# Shaping a nanobody against an Aureispira DUF721 protein

The target is a DUF721 domain-containing protein from Aureispira, possibly just one domain of it. The site is a mostly helical surface with hydrophobic and charged side chains, which a nanobody meets through its CDR1 and CDR3 loops.

Target sequence: MGFDIERENKKLRYRRTNDAPVGSVILRMLKAYGIEDKYFEARAKQLWHETMGPTISGYTQNIYVKNRKLYITISSASLRQEISYSKEKIRTFINEGIGQDFIKAVMIW

Starting nanobody: QVQLVESGGGLVQAGDSLRLSCAASGRFFSSFAMGWFRQALGKEREFVAVISASGGSTYYTDSVKGRFTISRDNAKNTVYLQMNSLKPEDTAVYYCARAANILIDLSPDPSGYAYWGQGTQVTVSS

Predicted complex (target, then binder):
């Protein structure tokens, strides 16, 4: 699948016309193409590494989205336990940063 | 990309009040706890006050409890320190700081903060 979601997203943002918000057009296209999880996964990954600081970023092994759940794998057991108390704060923050209440739950392993 | 600019410092008399402001740039101000620290000449930087991201919780060092009030306006990306009943020992450069990540809440430890302002001088004369 050679679909470049970031490239397509940039094209749509440059075509701001009429009354419809650019975000709603993009969301309909993402849903129609079945790529919502991948699009928001890329956004969540970028946001996480930009805002969690080098220590947490360095212990983060993987970030992925499946069925609107955000999975974050943390290599440190003590850090994983600490982060697990903040799942809702993480969910709310990520959804705010991506501009849509898309992530339904955060899973820490 | 996060910049913090303090203002409102000055020279005042003991017993006076002063309000410091800290304007923050950058995204996600409302997601991070914010703190005030101070450093008197020849001393280490010390914790003064911290406010949670939502503004619902605060914590103060003992020497300022009841006299200082930290607050924030997330719509204006600004945190405040209202300083009442000022004493000469409150004389210091006051620094605004933003928590290093969204998981740090009410931390009095400077190592929990990643961004710092340039500081504003508060001088309290007898």
């Amino acid at each position: 699948m050679g679909f470049d979601i970031e490239r397509e997203n940039k094209k749509l943002r440059y075509r701001r016309t009429n009354d419809a918000p650019v975000g709603s057009v993009i969301l309909r296209m993402l849903k129609a193409y079945g790529i919502e999880d991948k699009y928001f996964e890329a956004r969540a990954k970028q946001l996480w590494h930009e805002t969690m600081g080098p220590t947490i970023s360095g212990y983060t092994q993987n970030i992925y989205v499946k069925n609107r759940k955000l999975y974050i794998t943390i290599s440190s057991a003590s850090l994983r336990q600490e982060i697990s108390y903040s799942k809702e704060k993480i969910r709310t923050f990520i959804n705010e940063g991506i501009g849509q209440d898309f992530i339904k739950a955060v899973m820490i392993w | 990309q996060v910049q913090l600019v303090e203002s409102g410092g000055g020279l005042v008399q003991a017993g006076d009040s002063l309000r410091l402001s800290c304007a923050a740039s950058g995204r996600f101000f409302s997601s991070f706890a914010m703190g005030w620290f101070r450093q008197a000449l020849g001393k280490e930087r010390e914790f003064v006050a911290v406010i949670s991201a939502s503004g619902g919780s605060t914590y103060y060092t003992d020497s300022v409890k009841g006299r200082f009030t930290i607050s924030r306006d997330n719509a204006k990306n600004t945190v405040y320190l209202q300083m009442n009943s000022l004493k000469p020992e409150d004389t210091a450069v006051y620094y605004c700081a933003r928590a290093a990540n969204i998981l740090i809440d009410l931390s009095p430890d400077p190592s929990g903060y990643a961004y710092w302002g340039q500081g504003t001088q508060v001088t309290v004369s007898s």

Nothing here is measured: structures and binding effects alike are computational predictions. Numbering is sequential along each chain, with no antibody scheme. Every replacement is in the binder, and each mutant is built on, and compared with, the best design so far.

## CDR1 and the target's helices

What does Phe32→Tyr do in CDR1?

Result: It is expected to help, and is carried forward. Phe32 only grazes target Thr51, whereas tyrosine packs against it and hydrogen-bonds to its backbone. The added hydroxyl probably anchors the ring. Binder Arg27 also gains packing on target Glu50.

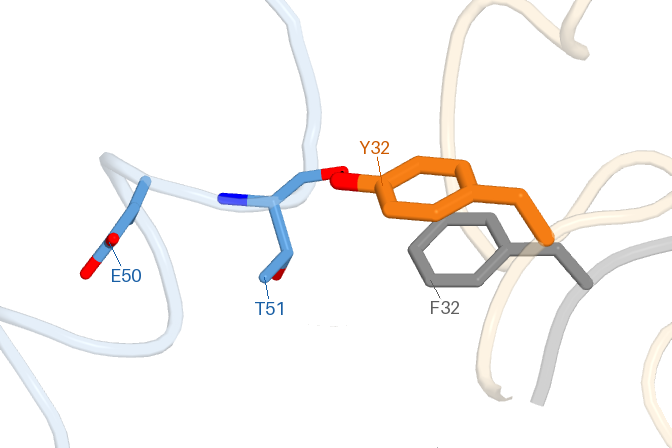
Phe32→Tyr near target Glu50 and Thr51, with the old side chain gray, the new one orange and target residues blue. Each close-up shows one of several predicted models, with close polar atoms joined by dashes; only those that persist from model to model count as bonds in the text.

What happens with Ser31→Arg, Ala33→Val and Gly112→Ser together?

Result: The trio is expected to help, and all three stay. Like serine, Arg31 rests on target Phe93, but its long, positive side chain adds a salt bridge to Glu96. Positions 33 and 112 have no lasting target contact, while binder Ile102 gains packing on Thr51. The bridge is a plausible cause, though it is not tested alone.

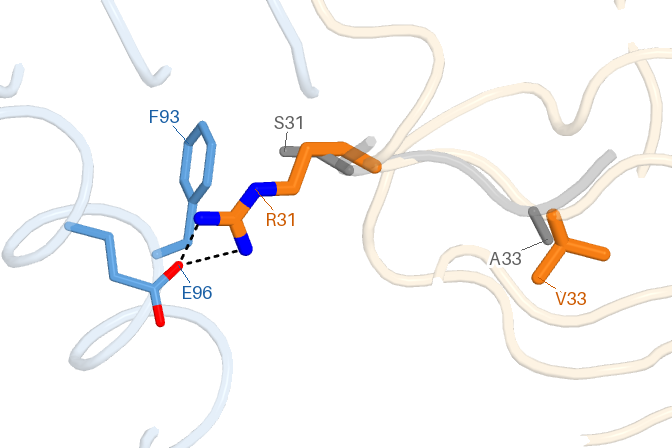
Ser31→Arg and Ala33→Val with target Phe93 and Glu96.

## Position 102 and the surrounding contacts

How does Ile102→Ala in CDR3 fare?

Result: This is expected to hurt greatly. Isoleucine packs against target Thr51, Met52 and Phe93, and its backbone hydrogen-bonds to Thr51 and Lys89. Alanine keeps only the Phe93 packing and the Thr51 bond, and binder Leu103 loses target Ile83. A methyl group seems a poor fit for this largely hydrophobic space.

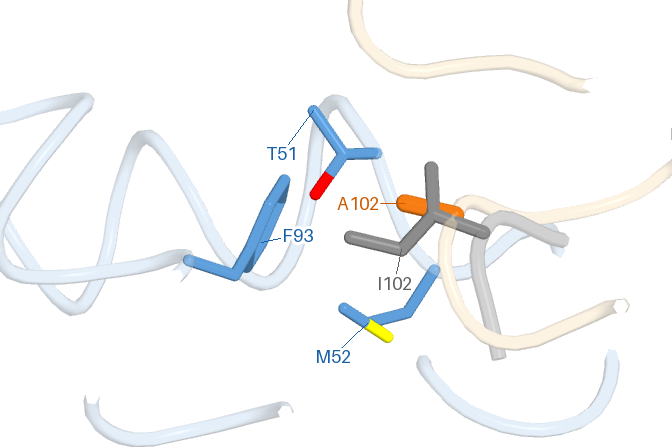
Ile102→Ala with target Thr51, Met52 and Phe93.

What about Arg31→Lys, Tyr32→Phe and Ile102→Arg?

Result: The combination is expected to hurt badly. Arg102 gains a salt bridge to target Glu96 but leaves Met52. Lys31 keeps its own bridge but loses Phe93, and Phe32 cannot bond to Thr51. An extra charge pair apparently does not repay these losses.

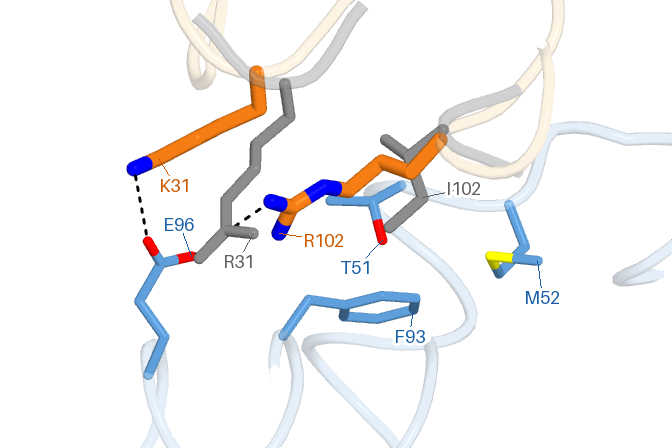
Ile102→Arg and Arg31→Lys with target Thr51, Met52, Phe93 and Glu96.

Where do Phe28→Tyr, Ile102→His and Leu103→Thr lead?

Result: They are expected to hurt severely. The mutant has no reliable pose, so its contacts are unknown. Leu103 normally lies against target Met52, Ile83 and Ser86, and making both it and Ile102 more polar may undermine that packing.

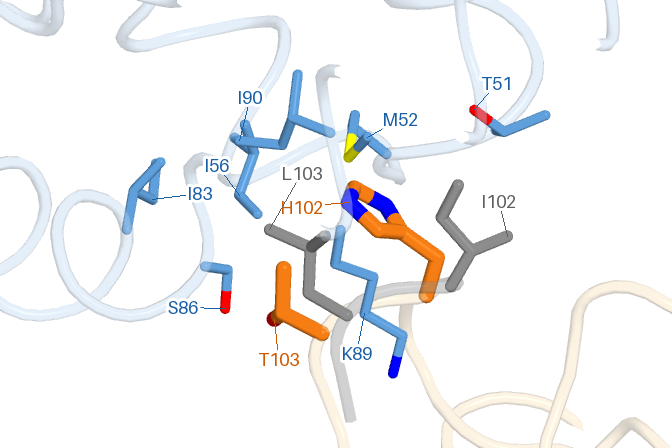
Ile102→His and Leu103→Thr, overlaid on the earlier design's pose, near target Met52, Ile83 and Ile90.

## CDR1 beside target Glu50

What follows from Phe28→Tyr, Asp105→Glu and Ala114→Gly?

Result: These are expected to help, and all join the best design so far. Tyr28 keeps phenylalanine's packing on target Leu47, Glu50 and Thr51 and adds a hydrogen bond to Glu50, although binder Arg27 stops packing there. Glu105 only brushes target Lys89, giving up aspartate's salt bridge, and position 114 makes no steady contact. The new hydrogen bond may contribute, but is not isolated. Tyr28 also appeared in the previous mutant, so it is unlikely to explain that loss by itself.

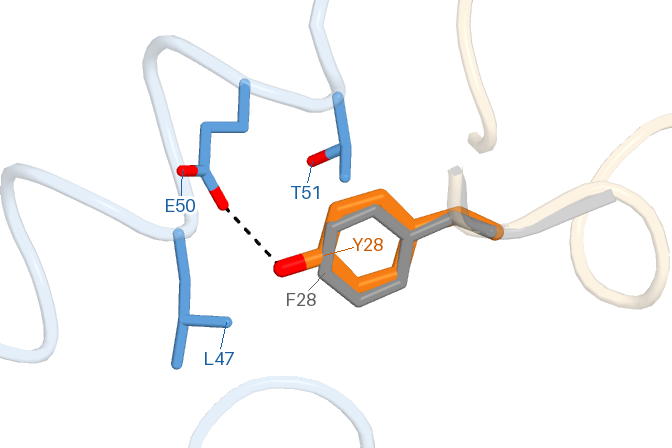
Phe28→Tyr with target Leu47, Glu50 and Thr51.

How do Arg27→His, Tyr28→Phe and Ile102→His compare?

Result: Together they are expected to hurt a great deal. No dependable pose emerges. The replacements remove arginine's salt bridge and tyrosine's hydrogen bond to target Glu50, and put a polar ring at position 102. Any of these could matter.

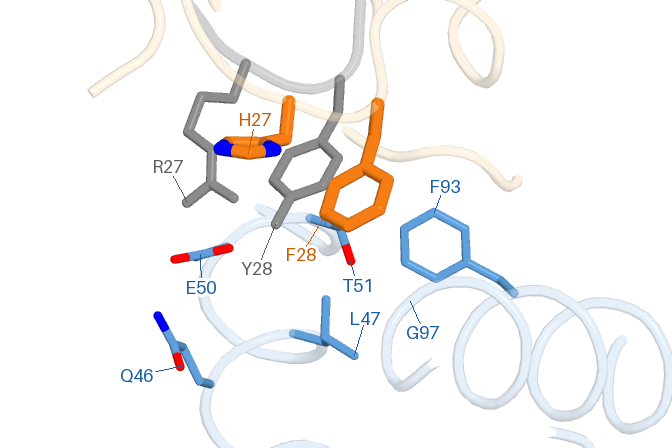
Tyr28→Phe and Arg27→His near target Leu47, Glu50 and Thr51.

## CDR3 around target Met52, with CDR1 alongside

What comes of Arg27→Asn, Tyr32→Ile and Leu103→His?

Result: This set is expected to hurt heavily. Its placement is uncertain. Asparagine lacks the charge for target Glu50, isoleucine lacks the hydroxyl for Thr51, and histidine may suit Met52, Ile83 and Ile90 poorly.

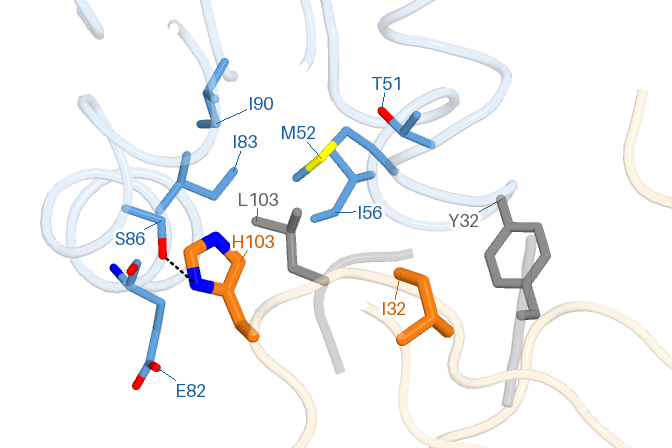
Leu103→His and Tyr32→Ile near target Thr51, Met52, Ile83 and Ile90.

What is the effect of Leu103→Met alone?

Result: It is expected to hurt greatly. Methionine keeps target Met52, Ile83 and Ser86 but loses Ile90. Next door, binder Ile102 loses both its packing and its backbone bond with Thr51. Hydrophobicity alone seems insufficient: leucine's particular shape may also hold its neighbor in place.

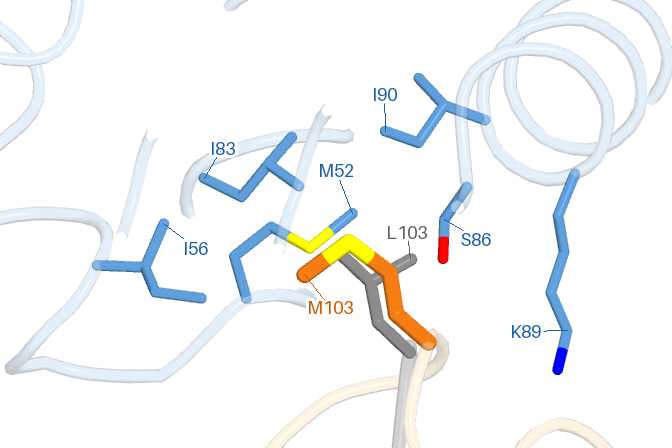
Leu103→Met with target Met52, Ile83, Ser86 and Ile90.

And Tyr32→Asp with Ala100→Arg and Asn101→Gln?

Result: The three are expected to hurt badly. They yield no trustworthy pose. Ala100 sits just against target Met52 and Gly53, and Asn101 packs on Met52 and Ile56, so longer side chains may crowd this spot. The tyrosine that bonds to Thr51 is gone too.

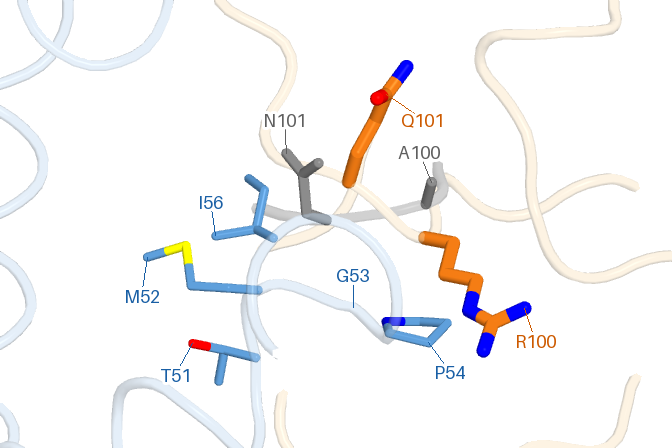
Asn101→Gln and Ala100→Arg, overlaid on the earlier design's pose, near target Met52, Gly53 and Ile56.

What do Arg27→Phe, Asn101→Gln and Leu103→Lys bring?

Result: They are expected to hurt severely. The binding geometry is unresolved. Phenylalanine cannot form a salt bridge with target Glu50, and lysine would bring a charge to a hydrophobic patch. Gln101's share remains unknown.

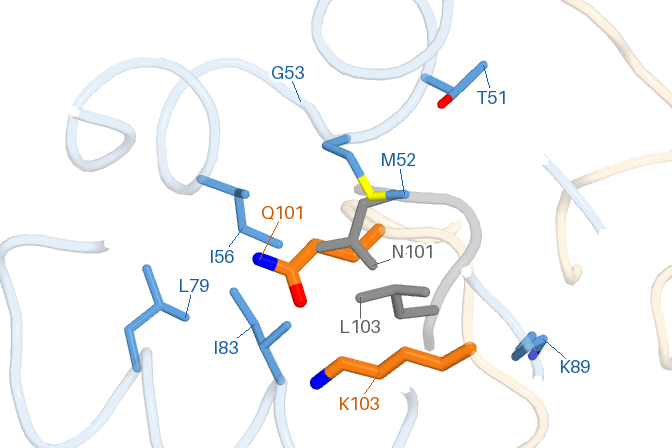
Asn101→Gln and Leu103→Lys, overlaid on the earlier design's pose, near target Met52, Ile56 and Ile83.

## The two loops from target Thr51 to Glu96

How does a mutant with Arg31→Lys, Tyr32→Phe and Ser112→Gly do?

Result: It is expected to hurt. Lys31 preserves arginine's contacts with target Phe93 and Glu96, and position 112 still has no steady partner. Phe32 packs on Thr51 without the hydrogen bond, and binder Leu103 loses Ile83. The missing hydroxyl is a likely factor, consistent with the first mutant.

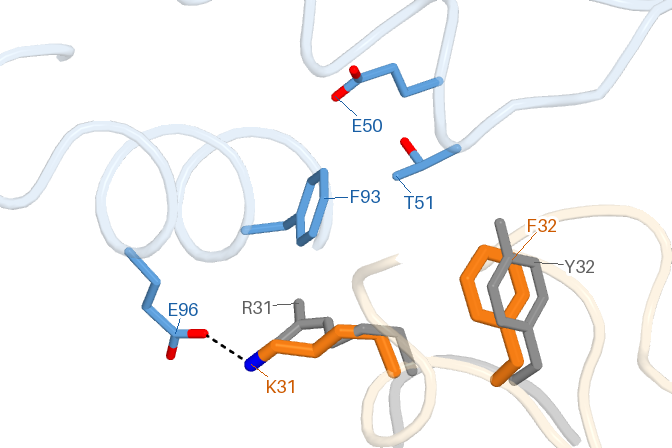
Arg31→Lys and Tyr32→Phe with target Thr51, Phe93 and Glu96.

What changes with Arg27→Ser, Ala100→Thr and Leu103→Ile?

Result: This group is expected to hurt. Ser27 loses the salt bridge to target Glu50, and Thr100, like alanine, only skims the surface. Ile103 keeps all of leucine's partners, but binder Ile102 loses its backbone bond to Lys89. Either lost interaction could contribute.

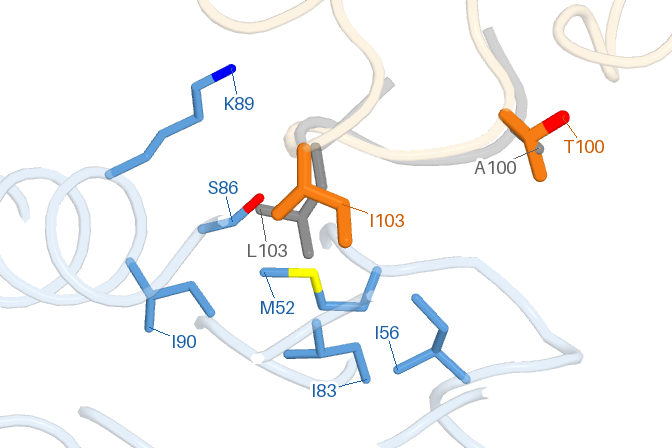
Leu103→Ile and Ala100→Thr near target Met52, Ile83, Ser86 and Ile90.

What of Tyr32→Phe, Ile102→Leu and Tyr115→Gly?

Result: The mutant is expected to hurt binding greatly. Leu102 retains isoleucine's contacts and adds packing on target Lys89. The bond from position 32 to Thr51 disappears, as does Tyr115's light touch on Pro54. These changes do not readily explain so large a loss.

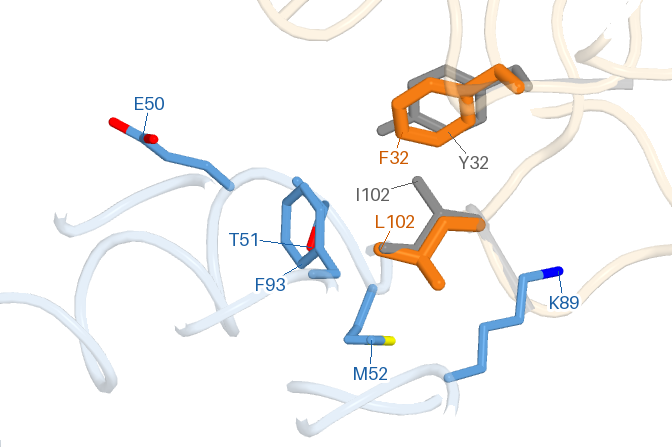
Ile102→Leu and Tyr32→Phe with target Thr51, Met52, Lys89 and Phe93.

How does Ile102→Gln fare by itself?

Result: It is expected to hurt badly. Glutamine still packs on target Thr51, Met52 and Phe93 and hydrogen-bonds to Thr51, but both of isoleucine's backbone bonds are lost. Binder Arg31 trades its Phe93 packing and Glu96 bridge for a bond to Phe93's backbone, and Leu103 loses Ile83. Binder Glu105 gains a bridge to Lys89, evidently too little compensation. A polar group here seems to unsettle both loops.

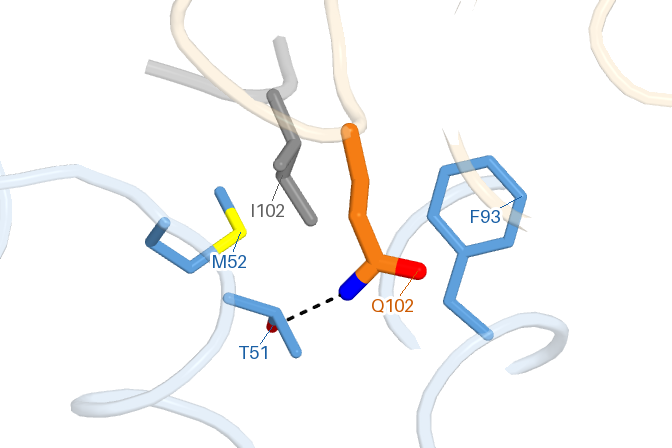
Ile102→Gln with target Thr51, Met52 and Phe93.

What does Arg31→Tyr do?

Result: This replacement is expected to hurt greatly. Tyrosine still packs on target Phe93, but offers Glu96 a neutral hydrogen bond instead of a salt bridge. Binder Ile102 also loses its packing and backbone bond with Thr51. Position 31 appears to suit a flexible, positive side chain.

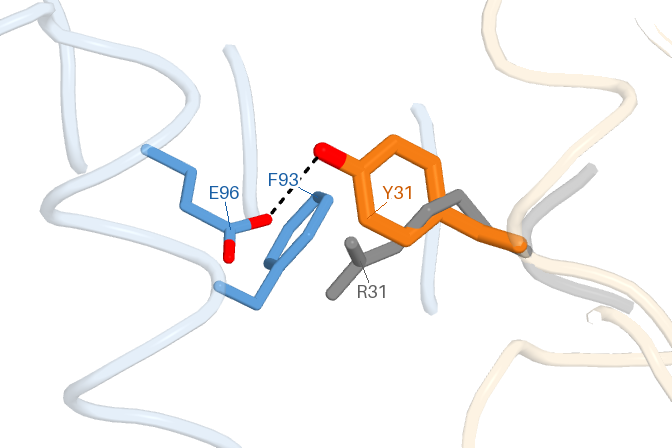
Arg31→Tyr with target Phe93 and Glu96.

## The whole interface

The best design overall carries Phe28→Tyr, Ser31→Arg, Phe32→Tyr, Ala33→Val, Asp105→Glu, Gly112→Ser and Ala114→Gly. It is predicted to bind far better than the start, with a confidently modelled interface.

Final nanobody: QVQLVESGGGLVQAGDSLRLSCAASGRYFSRYVMGWFRQALGKEREFVAVISASGGSTYYTDSVKGRFTISRDNAKNTVYLQMNSLKPEDTAVYYCARAANILIELSPDPSSYGYWGQGTQVTVSS

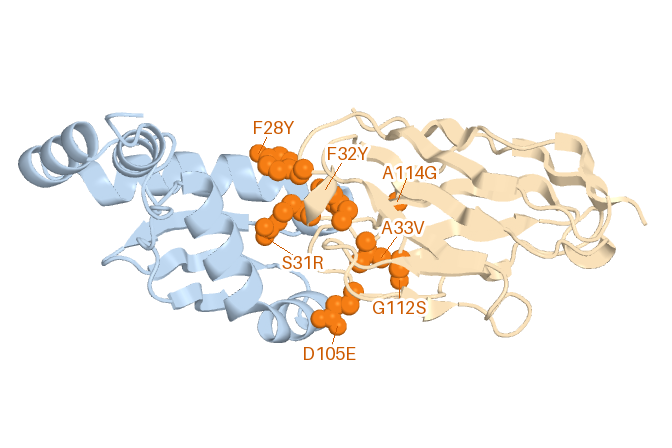
The final complex, with the target pale blue, the binder pale orange and side chains that differ from the start as orange spheres.

The predictions favor a closely fitted hydrophobic center in CDR3: Ile102 against target Thr51, Met52 and Phe93, and Leu103 against Met52, Ile83, Ser86 and Ile90. Beside them, binder Asn101 covers Met52 and Ile56. In CDR1, they favor arginines at 27 and 31 to pair with target Glu50 and Glu96, and tyrosines at 28 and 32 to bond with Glu50 and the Thr51 backbone. The evidence for positions 27, 28 and 101 comes only from combined replacements.

The predictions argue against shrinking position 102, making 102 or 103 polar, or removing the charge at 31 or the hydroxyl at 32. Even a hydrophobic swap, such as methionine at 103, is best avoided when it disturbs the neighboring contacts.